Student: The target is a response regulator from Lactobacillales, possibly just one domain of it: MVNVLFVEDEVNKSREIREFLKETFKNIVLYEEKSFQGAINKIREVKFSFILLDMSLPLSDDGSDFETFAGIDILEELVRLEVKSKVIVITAFDILADKNTNTSVMLNDLDKEMMRDYKEIYLGAIHYNIASVSWKEQLSNKIKDIMKEINFENING

The starting design is a 67-residue minibinder: MREAYIKVRKKKEGYIVIVLTEDDVDIYLLTEEAFEKHREVLESGRSSEEEVERIIEEAARDGNIIN

Structure prediction before any mutation:
Amino acid sequence: MVNVLFVEDEVNKSREIREFLKETFKNIVLYEEKSFQGAINKIREVKFSFILLDMSLPLSDDGSDFETFAGIDILEELVRLEVKSKVIVITAFDILADKNTNTSVMLNDLDKEMMRDYKEIYLGAIHYNIASVSWKEQLSNKIKDIMKEINFENING
Amino acid sequence: MREAYIKVRKKKEGYIVIVLTEDDVDIYLLTEEAFEKHREVLESGRSSEEEVERIIEEAARDGNIIN
């Protein structure tokens, strides 16, 4: 059984991805959190093989203080805690804008930055577009690659 | 001595201060007055749990934590 953390605060997106994962992968135990605080607390409690991470999240479960780049803060904390969970980013936005700093970044540029800065854990970003099913194939391919690496480690370990 | 890691985000009404300790994640919204009083520690990104606790308690007593 493979423990997976899914961090997402939007109900419709979370339902669709949850249903896809449960239909496609039978050996996953799915844990869900909707905030930065919830995610970090869960990461301390459970060892996850991988984490599916939205970039923009509320800081706490009460939904206040929405942060455009909370996903980056989660990646930083994983590195600080020396947690080896693999990370896949799934976001509905190909441009992420922070109204409090008047900054914006293209997802493609952010992906390159995360590949550079978090290369030991970060496996890439998927643009979730509800009008397309391409995210399903992209997500499935990344998860299959993780599963192959887990099986290889168990054989050689 | 237990360490606390500090992240700060500027908001219109003050500063969000995220405190990451060994056991927990705490999130505060401080007024500009409280943040300025303790800017050196809060912007350093790390301190002791005890020092951060004192800062937050002082801000709370002074009415400088925003709901």

Where do they meet?

Tutor: The binder's strands lie against target helix residues including F36, Q37, I40, R44, D73, E76, E77 and R80, and loop residues including L59, D65 and E67. Every structure and binding outcome here is computed, not measured. Each mutant is compared with the template, the best design so far.

Student: The backbone of binder T21, on the second strand, hydrogen-bonds to target R44. How would T to D at position 21 change the interaction?

Tutor: It is predicted to change little, so the template stays. D21 keeps that bond, which needs no particular side chain.

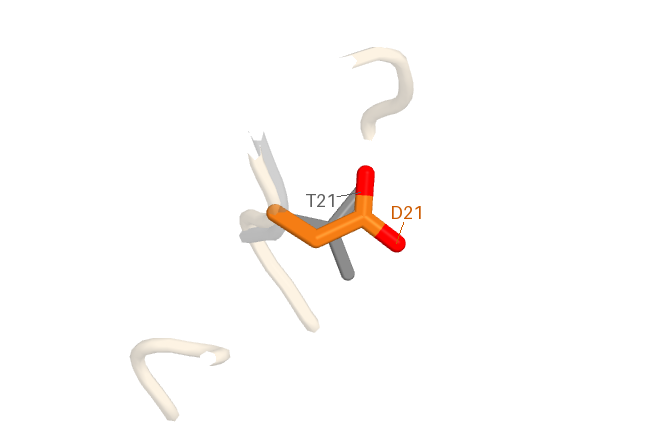
T to D at position 21, with no target residue near enough to draw; close-ups show old side chains gray, new ones orange and target residues blue. Only one of the repeated predictions is pictured each time, with dashes for its possible hydrogen bonds; the description keeps to bonds found in a majority of the models.

Student: Binder K11, in a loop, forms a salt bridge with target E67. True or false: with K to R at position 11, the binder no longer binds as well as the template.

Tutor: False; it is predicted to bind better, and becomes the template. R11 pairs with both D65 and E67 and rests against target N100. Arginine's broad charged tip probably reaches more partners than lysine's.

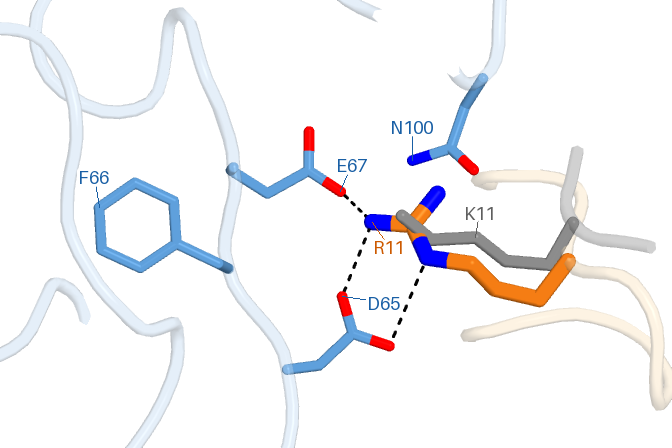
K to R at position 11, with target D65, F66, E67 and N100.

Student: Binder I27, on the third strand, sits against target Q37 and L59. Does I to F at position 27 improve complementarity?

Tutor: No, predicted binding worsens sharply. F27 touches L59 and S60 but leaves Q37. Elsewhere, binder K7 loses its salt bridge to D73, I18 loses L59 and L20 loses E77. The ring may be too bulky to let the sheet settle.

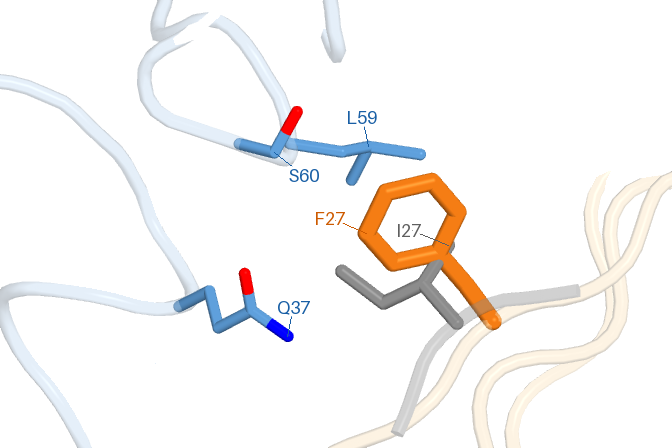
I to F at position 27, with target Q37, L59 and S60.

Student: On the first strand, binder K7 pairs with target D73 and E76; on the second, L20 touches F36 and E77. Is the binder worse after K to Y at position 7 and L to Y at position 20?

Tutor: Yes, predicted binding is far worse, with no reliable placement on the target. Losing the charge or crowding F36 could be responsible, but the replacements can't be separated.

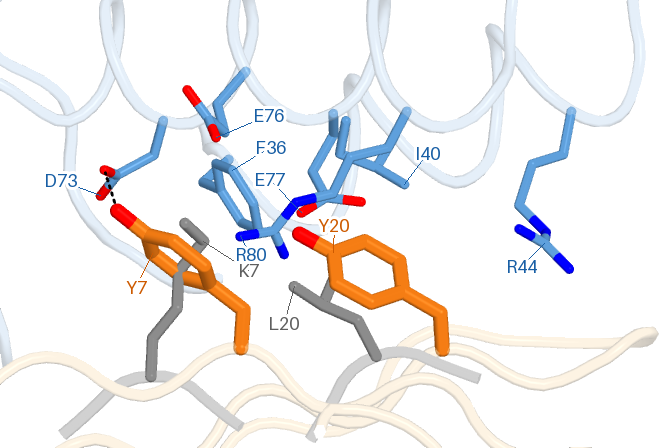
K to Y at position 7 and L to Y at position 20, with target residues including F36, D73, E76 and E77.

Student: Binder I16, on the second strand, lies against target L59 and D65, while K7 has its two acidic partners. Would a mutant with K to A at position 7 and I to L at position 16 beat the template?

Tutor: Probably not; it is expected to fall far short, and its position on the target is uncertain. Alanine cannot form K7's salt bridges, a plausible cause, though leucine's different branching may also matter.

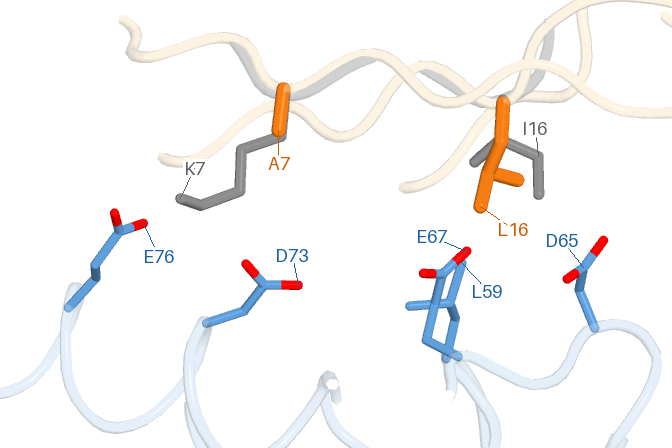
K to A at position 7 and I to L at position 16, laid onto the template's pose, with target L59, D65, E67, D73 and E76.

Student: Binder L20 contacts target F36 and E77, and loop residue E22 only grazes R44. What do L to Q at position 20 and E to R at position 22 do to affinity?

Tutor: They lower predicted affinity greatly, and no dependable complex emerges. Polar glutamine may suit F36 poorly, or the arginine may repel R44.

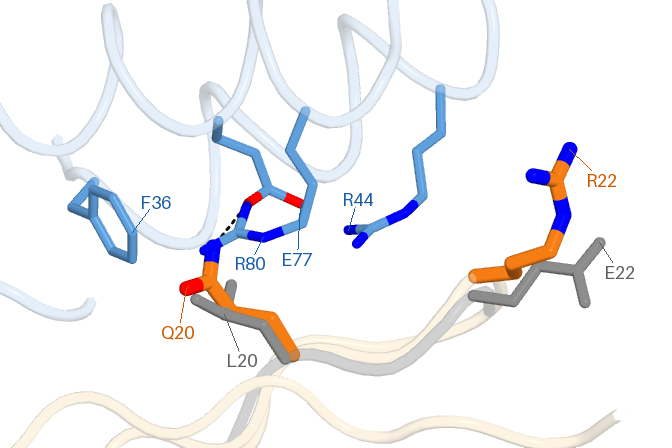
L to Q at position 20 and E to R at position 22, with target F36, R44, E77 and R80.

Student: Binder R11 reaches target D65, E67 and N100, and I16 touches L59 and D65. How would R to K at position 11 and I to R at position 16 change the interaction?

Tutor: They would weaken it greatly, by prediction. R16 still touches L59 and forms a salt bridge with D65, but K11 holds only E67. Binder K7 loses its bridge to D73, and R9 its bridge to E67. Undoing the earlier gain at 11 probably contributes, and R16 may disturb the neighboring pairs.

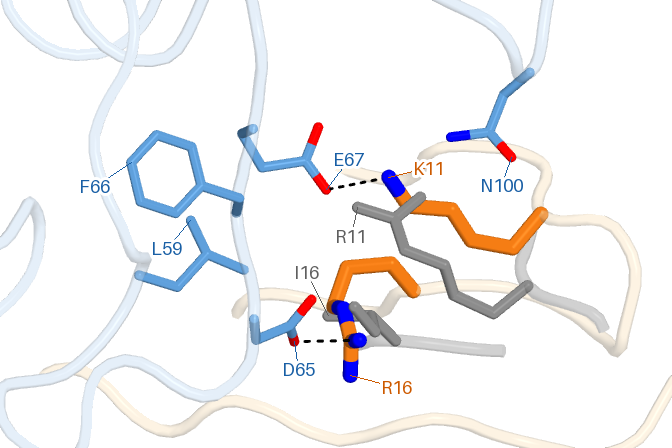
R to K at position 11 and I to R at position 16, with target L59, D65, F66, E67 and N100.

Student: Binder R9, on the first strand, bridges target E67 and D73. True or false: with R to Q at position 9, the binder no longer matches the template.

Tutor: True, it is predicted to bind far less well. Q9 hydrogen-bonds to E67, but both salt bridges vanish, as does binder R11's bridge to E67. A neutral amide seems a poor substitute for positive charge between two acids.

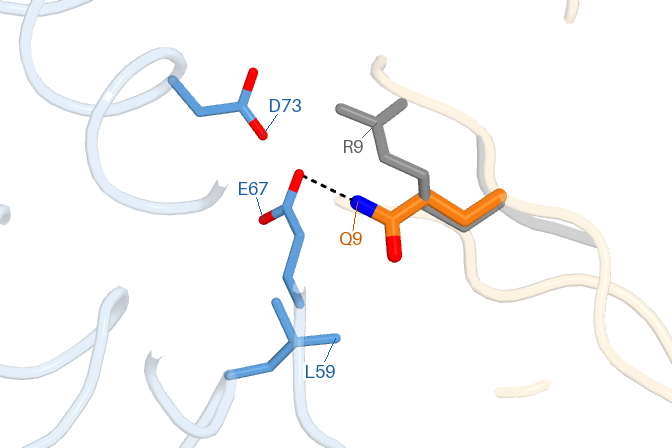
R to Q at position 9, with target L59, E67 and D73.

Student: Binder T21 bonds to target R44 through its backbone, and E22 skims the same residue. Do T to S at position 21 and E to P at position 22 improve complementarity?

Tutor: Predicted binding does improve, and both replacements enter the template. S21 keeps the backbone bond and P22 remains peripheral, so the contacts don't explain the gain, and neither replacement can take sole credit.

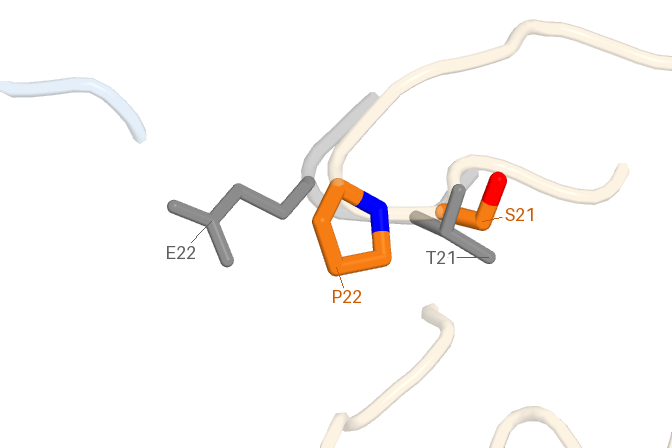
T to S at position 21 and E to P at position 22, with no target residue near enough to draw.

Student: Binder R11 now meets target D65, E67, N100 and the backbone of F66, while I27 touches Q37 and L59. Is the binder worse after R to Q at position 11 and I to Y at position 27?

Tutor: Yes, far worse in the prediction. Q11 hydrogen-bonds to N100 and Y27 to S60, but the salt bridges at 11 disappear. Binder K7 also loses its bridge to D73, I16 loses D65 and I18 loses L59. Lost charge and a bulky ring may both hurt; the ring echoes the phenylalanine mutant.

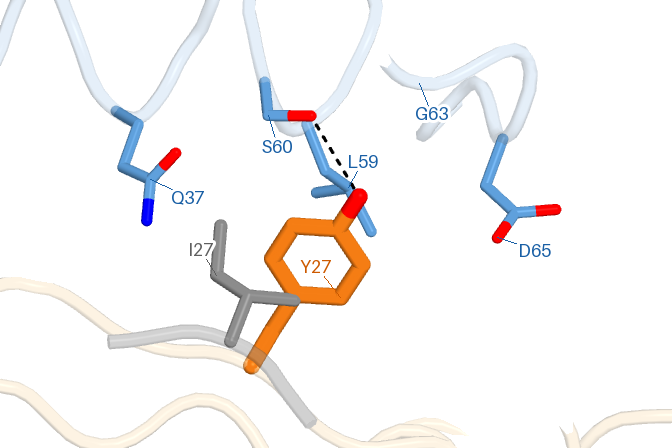
I to Y at position 27, with target Q37, L59, S60, G63 and D65.

Student: Binder K10, on the first strand, only brushes target N100. If a mutant with K to Y at position 10 were built, would it beat the template?

Tutor: Probably not; they are expected to be about even, so K10 stays. Y10 is just as marginal a contact, which likely explains the tolerance.

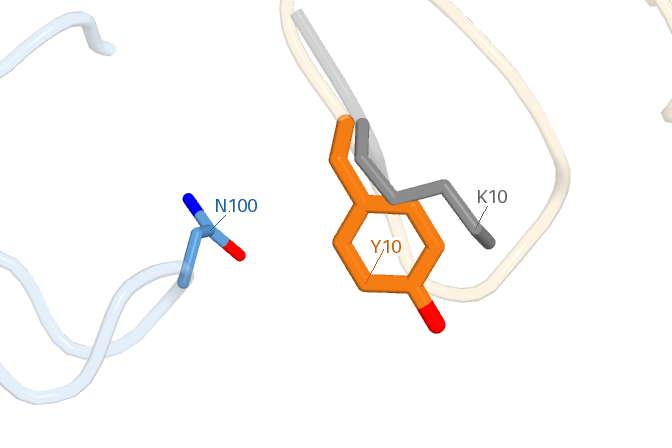
K to Y at position 10, with target N100.

Student: Binder R9 pairs with target E67 and D73. What does R to K at position 9 do to affinity?

Tutor: It raises predicted affinity, and K9 joins the template. Lysine keeps both salt bridges and lies against E67, while binder I27 gains contact with S60. Unlike glutamine it preserves the charge, and its slimmer tip may fit better than arginine's.

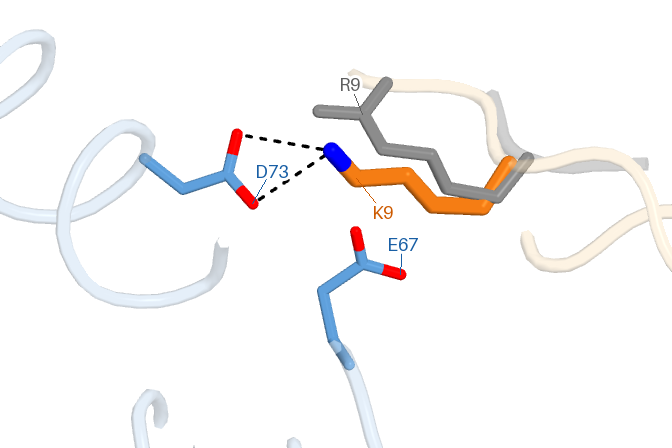
R to K at position 9, with target E67 and D73.

Student: Binder P22 has only a glancing contact with target R44. How would P to A at position 22 change the interaction?

Tutor: It likely wouldn't, according to the prediction, and P22 stays. A22 is equally peripheral, suggesting that the earlier gain doesn't depend on proline's rigid ring.

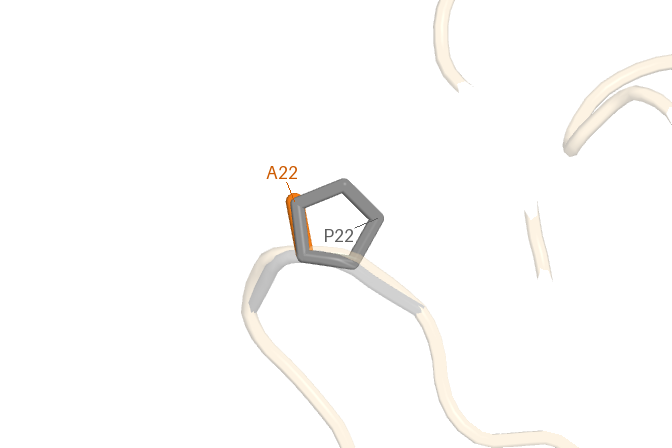
P to A at position 22, with no target residue near enough to draw.

Student: In this template, binder R11 engages target E67, N100 and the F66 backbone. True or false: with R to L at position 11, the binder no longer binds as well.

Tutor: True, predicted binding is much weaker. L11 keeps only N100, while binder K9 loses its bridge to E67 and I16 loses D65. Leucine offers neither charge nor a side-chain hydrogen bond, and this target loop appears to want both.

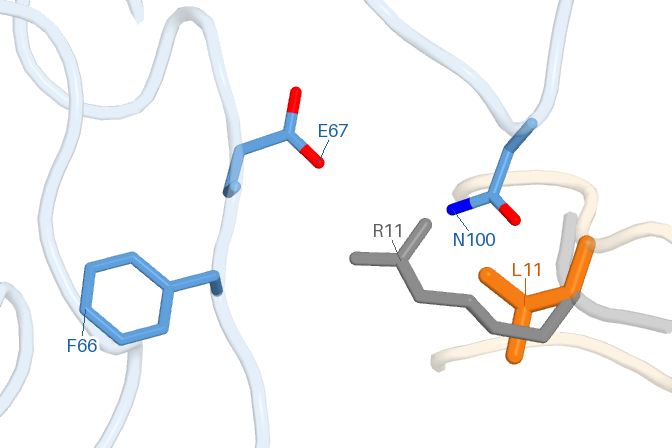
R to L at position 11, with target F66, E67 and N100.

Student: Binder D24, on the third strand, makes a backbone hydrogen bond to target R44. Does D to E at position 24 improve complementarity?

Tutor: No, predicted binding is about unchanged, and D24 stays. E24 makes the same bond, so the longer side chain apparently adds little.

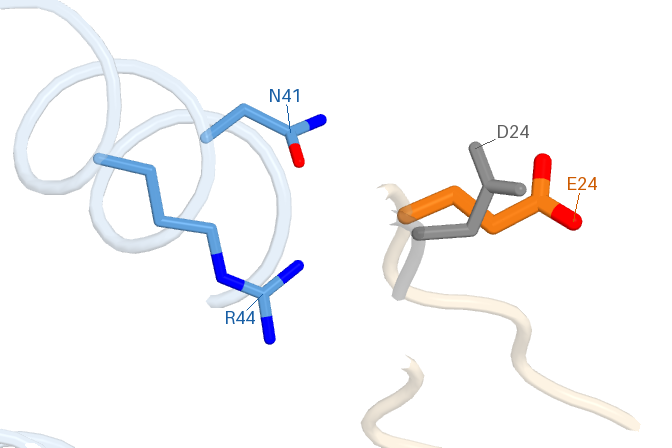
D to E at position 24, with target N41 and R44.

Student: Binder K7 pairs with target D73 and E76, and I27 touches Q37, L59 and S60. Is the binder worse after K to E at position 7 and I to Q at position 27?

Tutor: Yes, it is predicted to bind far worse, with no trustworthy docked arrangement. Glutamate would face two like charges, and glutamine removes a nonpolar partner for L59. Either could be responsible.

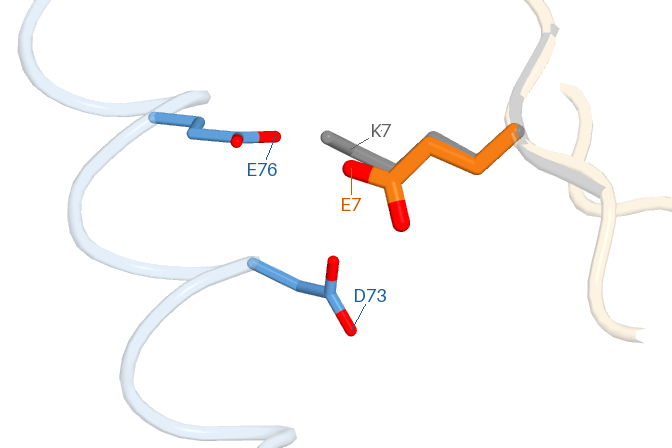
K to E at position 7, laid onto the template's pose, with target D73 and E76.

Student: Which design comes out best overall?

Tutor: The one carrying K9, R11, S21 and P22, which has a confidently modelled interface and is predicted to bind far better than the start: MREAYIKVKKRKEGYIVIVLSPDDVDIYLLTEEAFEKHREVLESGRSSEEEVERIIEEAARDGNIIN

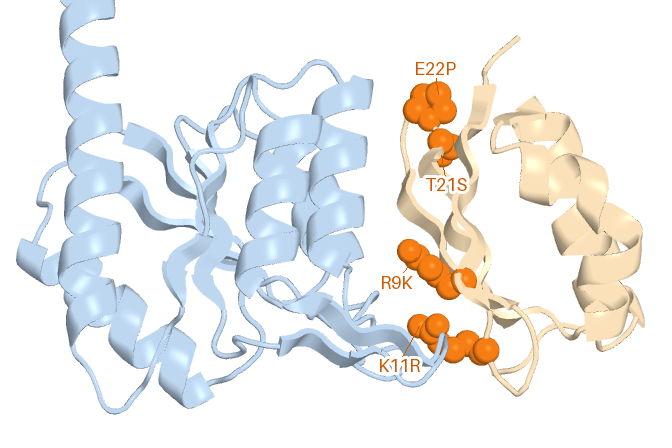
The whole final complex, target pale blue and binder pale orange, with side chains that differ from the start as orange spheres.

Student: So what does this target want from a binder?

Tutor: The predictions favor positive charges along its acidic patch: binder K7 facing target D73 and E76, K9 between E67 and D73, and R11 at E67 and the F66 backbone. Lysine beats arginine at 9, and the reverse holds at 11.

Beside these, the best design sets nonpolar I16, I18, L20, V25 and I27 against the surface around target F36, Q37, I40 and L59, with Y5 on R80. The evidence for keeping K7, I16 and L20 comes only from paired replacements, and Y5, I18 and V25 are untested.

Binder positions 21 and 24 hold target R44 through their backbones and, like 10 and 22, tolerate some variation. The predictions argue against removing positive charge at 7, 9 or 11, and against an aromatic ring at 27.